Q: The target is a cation efflux system protein from Enterobacteriaceae: MCRLALPGFIDKVYPLTVGDKVQKGTPLLDLTIPDWVEAQSEYLLLRETGGTATQTEGILERLRLAGMPEADIRRLIATQKIQTRFTLKAPNWMA

The starting antibody Fv, numbered sequentially along each chain, is: VH: EVQLVQSGAEVKKPGESLKISCKGSGYTFTNYWIGWVRQMPGKGLEWMGIIDPDDSDTRYSPSFQGQVTISADKSISTAYLQWSSLKASDTAMYYCARAVHPSTPSAFWGQGTLVTVSS VL: DIVMTQSPDSLAVSLGERATINCKSSQSLYSSFFNKNKLAWYQQKPGQPPKLLIYWASLRASGVPDRFSGSGSGTDFTLTISSLQAEDVAVYYCQQGYNYPLTFGQGTKVEIK

Here is the predicted structure of the unmutated complex.
Amino acid sequence: MCRLALPGFIDKVYPLTVGDKVQKGTPLLDLTIPDWVEAQSEYLLLRETGGTATQTEGILERLRLAGMPEADIRRLIATQKIQTRFTLKAPNWMA
Amino acid sequence: EVQLVQSGAEVKKPGESLKISCKGSGYTFTNYWIGWVRQMPGKGLEWMGIIDPDDSDTRYSPSFQGQVTISADKSISTAYLQWSSLKASDTAMYYCARAVHPSTPSAFWGQGTLVTVSS
Amino acid sequence: DIVMTQSPDSLAVSLGERATINCKSSQSLYSSFFNKNKLAWYQQKPGQPPKLLIYWASLRASGVPDRFSGSGSGTDFTLTISSLQAEDVAVYYCQQGYNYPLTFGQGTKVEIK
């Protein structure tokens, strides 16, 4: 069982076999991370209710420190849609 | 501007079916959840359930699970609350409200739909 | 379910005086990750939908006059109207957002004395 560095729940493990070549970006796991869901919801509520740029940036920084990838943070900002499931993908060192 | 416009008042008899609507405008409908809140005459607010119109992920208060159906048609930016067989105890005002997540408070509400169920 | 209990059920306050409404939850509403309490206050005038006043126990929503303030933490929360105006006659509800299902207090009616 892969040990997660993130506080979350494993929703799906993608099948891999010993000896398979794993390329960068290959899906490994689908995760639910409640702390990320909570912080995203508070970010969006604050924007909706007139929060300052300092307040909203503070929440985004908490997400960065909690390990949410910058690409996913940019997607949240652009779409204003909470991401409840996160797919962990293979980094270069596993390829 | 963000608006939630609900269907008009309903007068029904016990045993009849009913589907009331909540149409969202002025924002991207599929980016937000639509919740339903009941207020019986002279009583407080009760959270009934909520739907993500993007994928129809629906969550009910245990008190309302199996009692109503919450649905959405994202092609017309509309959420629905539906009864298959109304009871006199369903007489109430029903509000829809927009939420960024099921656990967040709502800053935008519909005007309400009064449902009266009497013999 | 988290039970939300408001006190008093009703109060009468003279114009320009302070109105204080209390809300207690059956369990803590504190989120350690966010370092905030998940408590909101709504105002409802007759024939109108609820209006969001306060979220996270103490933050005013856009357009809410600064005579409205929220305070408290854990299980004990307070809504204060520092100088009651005629337009503040309404029923006030607290709501928790900590656990599913969301629950409201029973409401507090505020009237002019």

A: Every structure and binding effect here is a computed estimate, plausible but unmeasured.

Q: Can light-chain Y55L, L59F and A61G be regarded as beneficial for engaging the target?

A: Yes, binding is predicted to improve, and this becomes the incumbent. Framework position 55 keeps touching target L45 and T49 but loses L46 and its hydrogen bond to T49. In CDR-L2, F59 now covers target L46, while G61 withdraws from T49. Phenylalanine plausibly suits that exposed leucine, though no mutation is isolated.

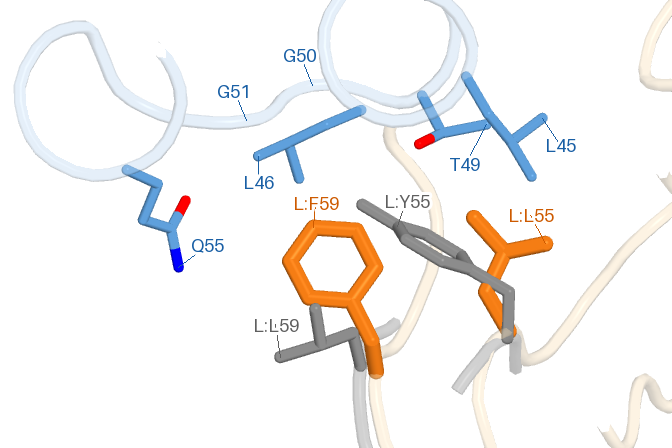
Light-chain Y55L and L59F near target L45, L46 and T49, with old side chains gray, new ones orange and target residues blue. Only one of the repeated predictions is pictured each time, with dashes for its possible hydrogen bonds; a bond that most other predictions lack is treated as absent in the text.

Q: Do heavy-chain H101V and A107H with light-chain F34Y reduce affinity?

A: Yes, predicted affinity falls sharply. In CDR-H3, H101 spans target V37, S41 and I82, whereas valine reaches only S41; H107 gains contact with target E48 and T49. In CDR-L1, position 34 shifts from target E42 to E38. Losing histidine's reach may be the main cost.

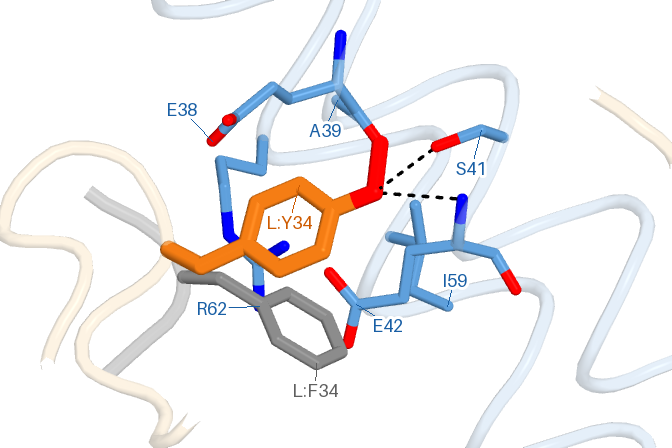
Light-chain F34Y with target E38, E42 and R62.

Q: Suppose heavy-chain R98K and light-chain F34W were present. Would this be a poorer binder?

A: No, it is modelled as about as good, so the incumbent stays. Lysine preserves the CDR-H3 salt bridge to target E48. W34 adds target E38, A39, R62 and a hydrogen bond to the D35 backbone, but light-chain F33 loses R62, perhaps offsetting the gain.

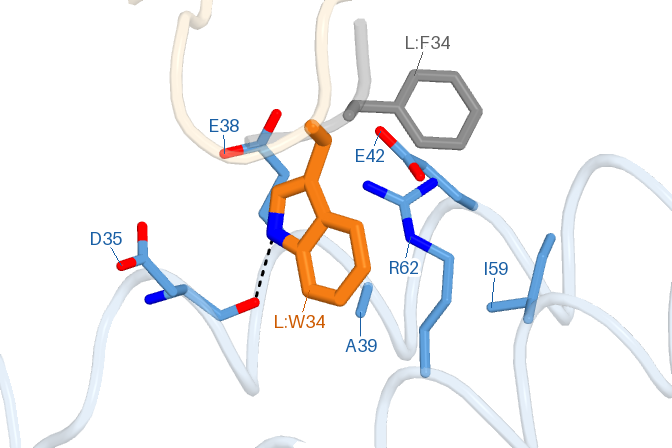
Light-chain F34W with target D35, E38, A39, E42 and R62.

Q: Do heavy-chain F108L and light-chain F33M weaken the interaction?

A: No, the computed interaction is essentially unaffected. F108 in CDR-H3 only grazes target E48, so leucine has little to lose. In CDR-L1, M33 keeps target D35 but gives up A39 and R62, with no evident net cost.

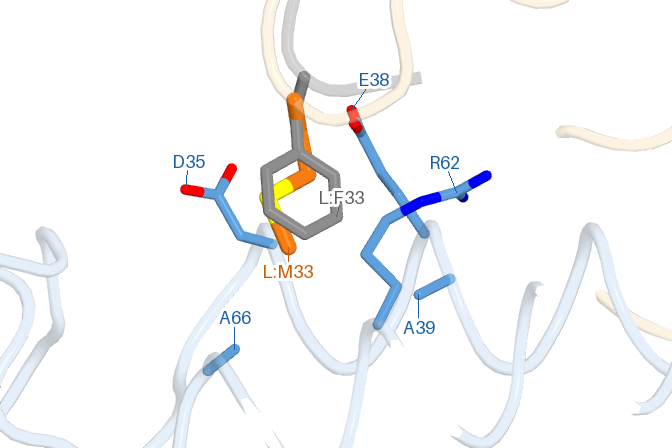
Light-chain F33M with target D35, A39 and R62.

Q: Do heavy-chain V100A and light-chain S31D make the binder less effective?

A: Yes, it is expected to be less effective. A100 in CDR-H3 still touches target S41 and L44, with less hydrophobic bulk. In CDR-L1, D31 loses serine's hydrogen bond to target E38 and puts a negative charge near that acid. Either could hurt.

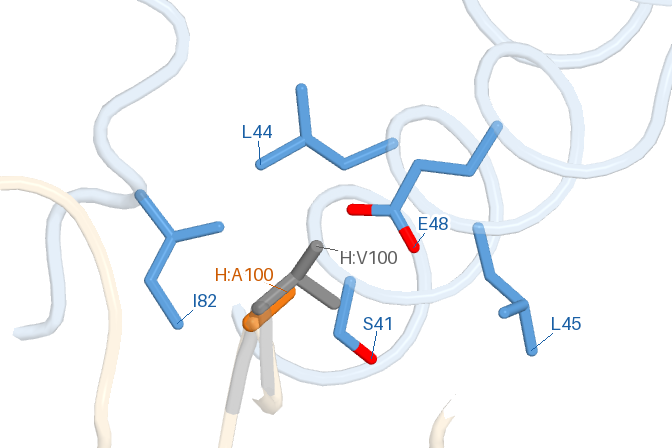
Heavy-chain V100A with target S41, L44 and L45.

Q: Do light-chain F33M and L55F strengthen the hold on the target?

A: No, predicted binding weakens. M33 again keeps only target D35. F55 adds target L46, but light-chain F59 loses it, and heavy-chain T104 leaves target L45. Since the previous pairing tolerates F33M, the ring at 55 may be displacing its neighbours.

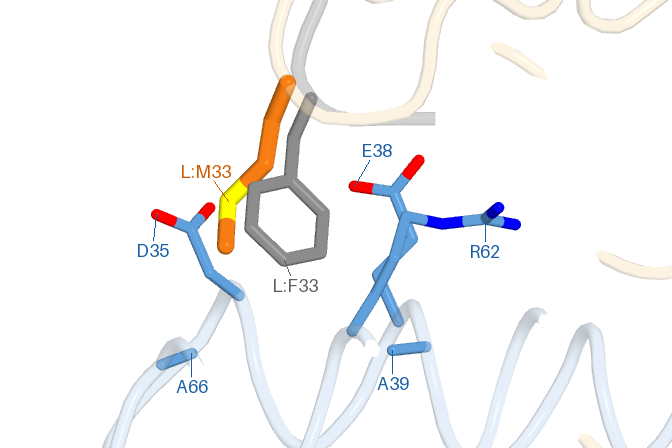
Light-chain F33M with target D35, E38, A39 and R62.

Q: Are light-chain F34V and S62N beneficial?

A: Yes, the prediction improves, and both enter the incumbent. F34 rests on target E42 alone, while the smaller valine lies against E38, A39 and E42. N62 in CDR-L2 keeps the same backbone hydrogen bond to target T49. A closer fit of valine against the helix is the likelier cause.

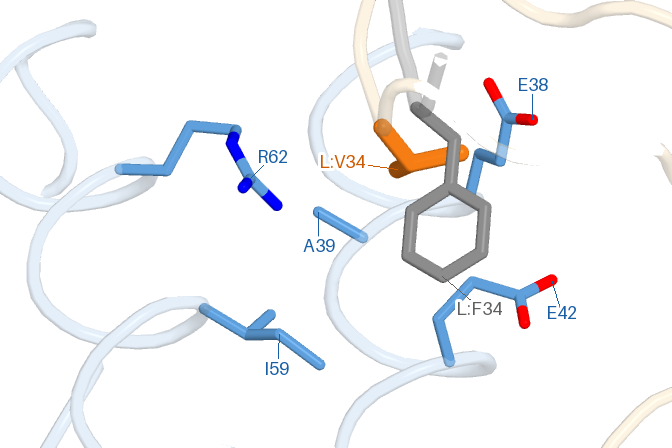
Light-chain F34V with target E38, A39 and E42.

Q: Do heavy-chain D54S and light-chain G61L lower affinity?

A: No, predicted affinity holds steady, and neither is kept. In CDR-H2, S54 hydrogen-bonds to target K81, which the aspartate hardly reaches. L61 settles against target T49, but light-chain F59 and N62 lose their contacts there, so the gains and losses may cancel.

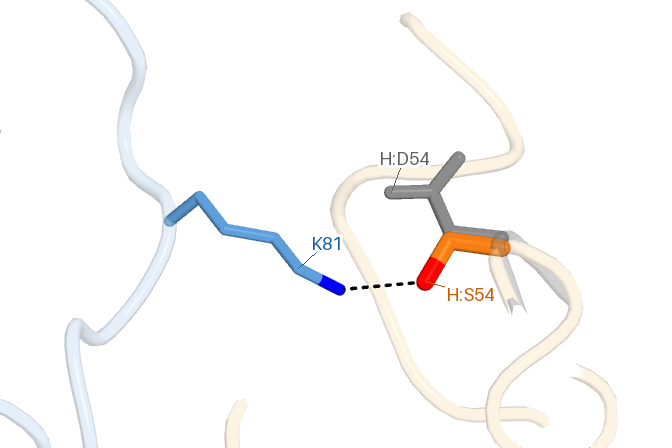
Heavy-chain D54S beside target K81.

Q: With light-chain R60S and G61D, would binding be poorer?

A: No, it is expected to be much as before. CDR-L2 position 60 only brushes target T49 with either side chain. D61 adds contact with T49, while heavy-chain Y32 loses a hydrogen bond to target Q80. This edge seems tolerant even of changed charge.

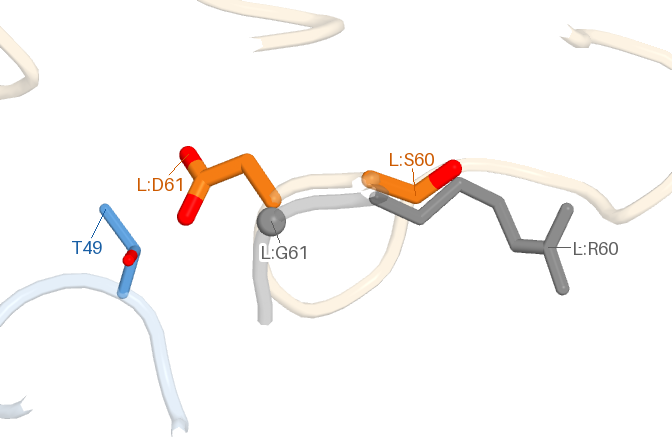
Light-chain R60S and G61D beside target T49.

Q: Do heavy-chain D52M and light-chain F33W loosen the interaction?

A: No, the modelled interaction is about the same. Uncharged M52 forfeits the CDR-H2 salt bridge to target K81, and heavy-chain T30 loses its hydrogen bond there. W33 hydrogen-bonds to the target D35 backbone but leaves A39, R62 and A66. The contacts do not explain why so much loss is tolerated.

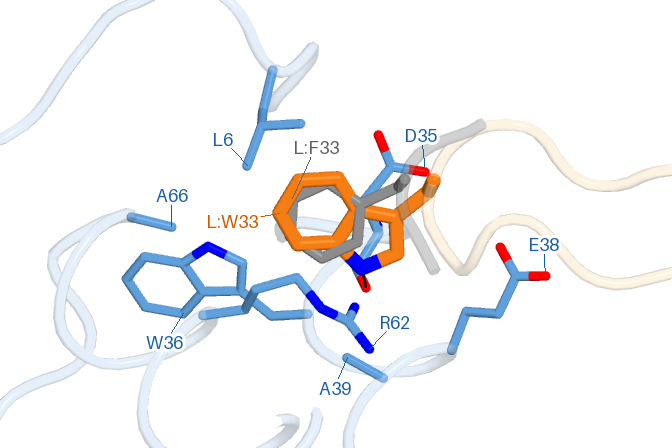
Light-chain F33W with target D35, A39, R62 and A66.

Q: Do heavy-chain N31S and T104S with light-chain V34F render the binder less effective?

A: Yes, less effective in the prediction. S31 in CDR-H1 preserves the hydrogen bond to the target T79 backbone. In CDR-H3, S104 lacks threonine's methyl and slips from target L45. F34 trades target E38 and A39 for I59. The decline fits a preference for valine there, though T104S may contribute.

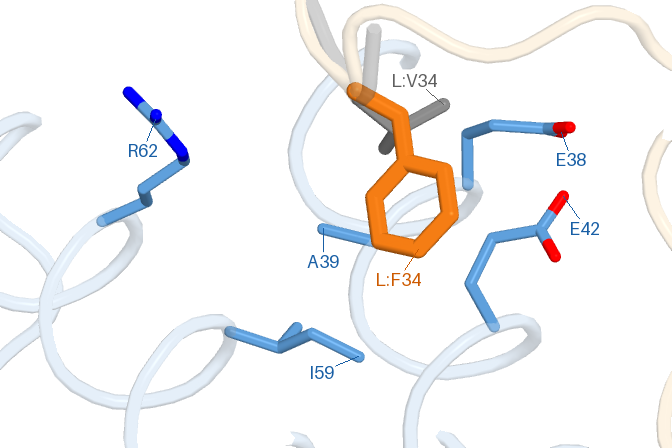
Light-chain V34F with target E38, A39, E42 and I59.

Q: Do light-chain F33Y, K38R and F59P strengthen binding?

A: No, computed binding gets weaker. Y33 retains only target D35. In CDR-L1, K38 pairs with both target E38 and E42, but arginine pairs only with E38. Proline abandons target L46 and T49, and light-chain W56 also loses L46. Less charge pairing and less hydrophobic cover probably both count.

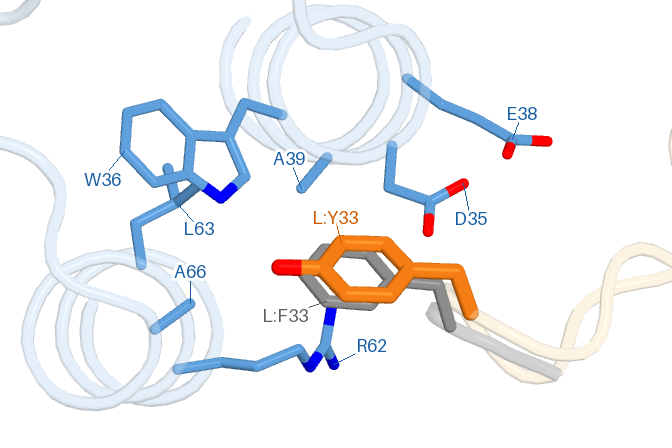
Light-chain F33Y with target D35, A39, R62 and A66.

Q: Can light-chain F33M and L55H be considered beneficial?

A: Yes, they are predicted to help, and form the new incumbent. M33 keeps phenylalanine's contacts with target D35, A39, R62 and A66 and adds L63, while the backbones of light-chain S32 and M33 hydrogen-bond to target R62. H55 adds target L46 and a hydrogen bond to T49, which F55 cannot make. Methionine reaches further than in earlier steps, perhaps helped by light-chain V34 or H55, so the credit cannot be divided.

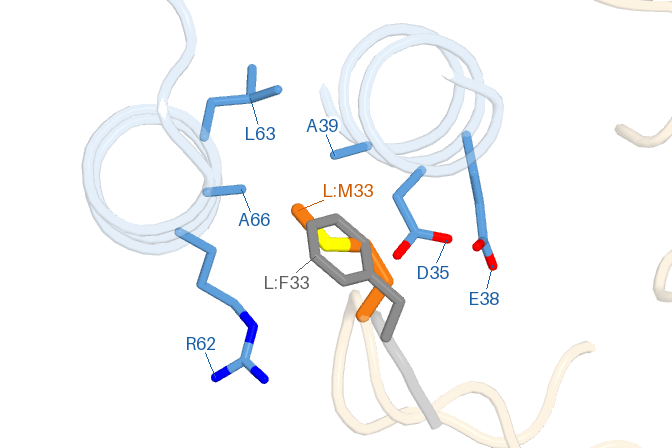
Light-chain F33M with target D35, A39, R62, L63 and A66.

Q: Do light-chain K38P and N62T reduce affinity?

A: Yes, a large drop is predicted. Proline loses the salt bridges to target E38 and E42, and light-chain S32 and M33 lose contacts with target R62. T62 keeps its backbone bond to target T49 and adds another hydrogen bond. The likely cause is the missing charge, possibly with a distorted CDR-L1.

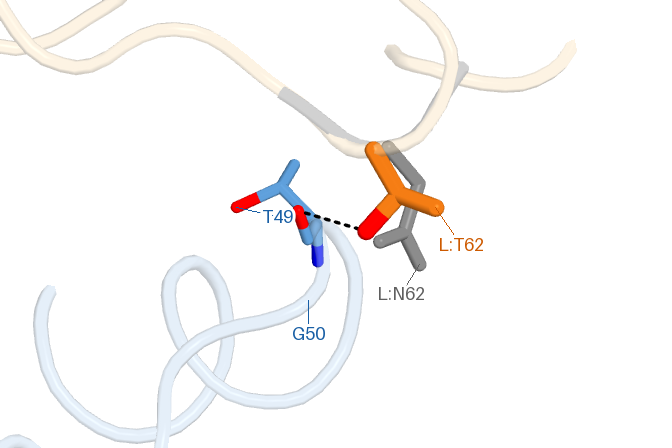
Light-chain N62T with target T49 and G50.

Q: Suppose light-chain M33H, W56K and F59L were present. Would the binder be poorer?

A: Yes, far poorer in the model. H33 hydrogen-bonds to target D35 and touches P34 and E38, but leaves A39, R62, L63 and A66. In CDR-L2, W56 hydrogen-bonds to target E42 and covers L46 and I59; lysine keeps none of this firmly, despite its complementary charge. L59 only grazes target L46. Hydrophobic surface seems to be uncovered in several places at once.

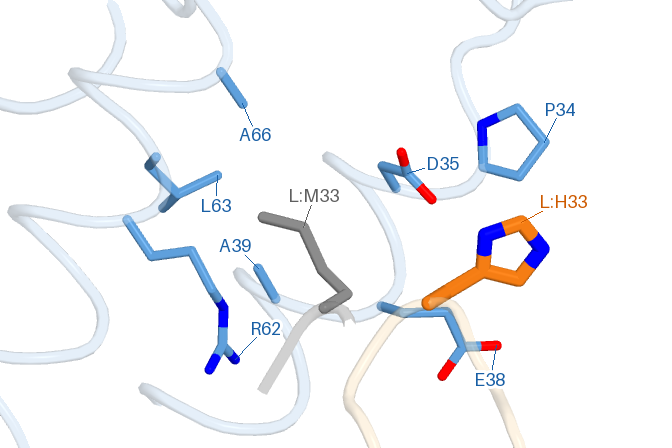
Light-chain M33H with target P34, D35, E38 and R62.

Q: Which design is best overall?

A: The incumbent from step 13, with light-chain F33M, F34V, Y55H, L59F, A61G and S62N. It is predicted to bind far better than the start, with moderate confidence in the interface: VH: EVQLVQSGAEVKKPGESLKISCKGSGYTFTNYWIGWVRQMPGKGLEWMGIIDPDDSDTRYSPSFQGQVTISADKSISTAYLQWSSLKASDTAMYYCARAVHPSTPSAFWGQGTLVTVSS VL: DIVMTQSPDSLAVSLGERATINCKSSQSLYSSMVNKNKLAWYQQKPGQPPKLLIHWASFRGNGVPDRFSGSGSGTDFTLTISSLQAEDVAVYYCQQGYNYPLTFGQGTKVEIK

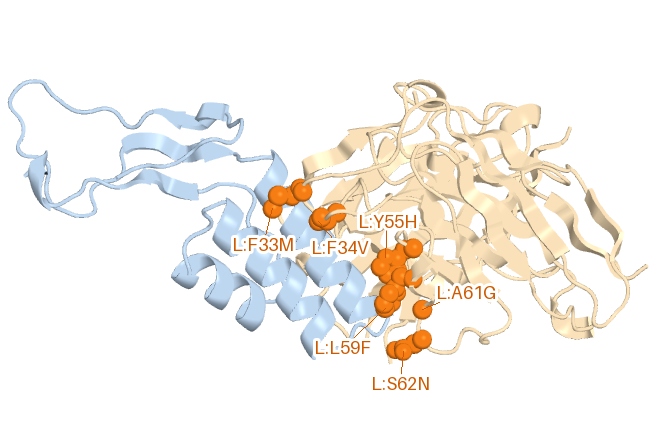
The final complex, with the target pale blue, the binder pale orange and changed side chains as orange spheres.

Q: What does this target want from a binder?

A: The predictions favor pairing the acids on its helix while covering the hydrophobic residues alongside. That means light-chain K38 for target E38 and E42, and a positive heavy-chain 98 for target E48. Light-chain W56 and F59 cover target L46, with H55 as a polar ring beside T49. In CDR-L1 they favor compact V34 and, in this setting, flexible M33 reaching target L63 and A66. Heavy-chain V100, H101 and T104 appear worth keeping around target S41.

They disfavor proline at light-chain 38 or 59, an acid at light-chain 31, lysine at light-chain 56 and smaller side chains at heavy-chain 100, 101 and 104, though each is judged alongside other mutations. Light-chain 60 and 61 and the heavy-chain contacts with target K81 look more forgiving.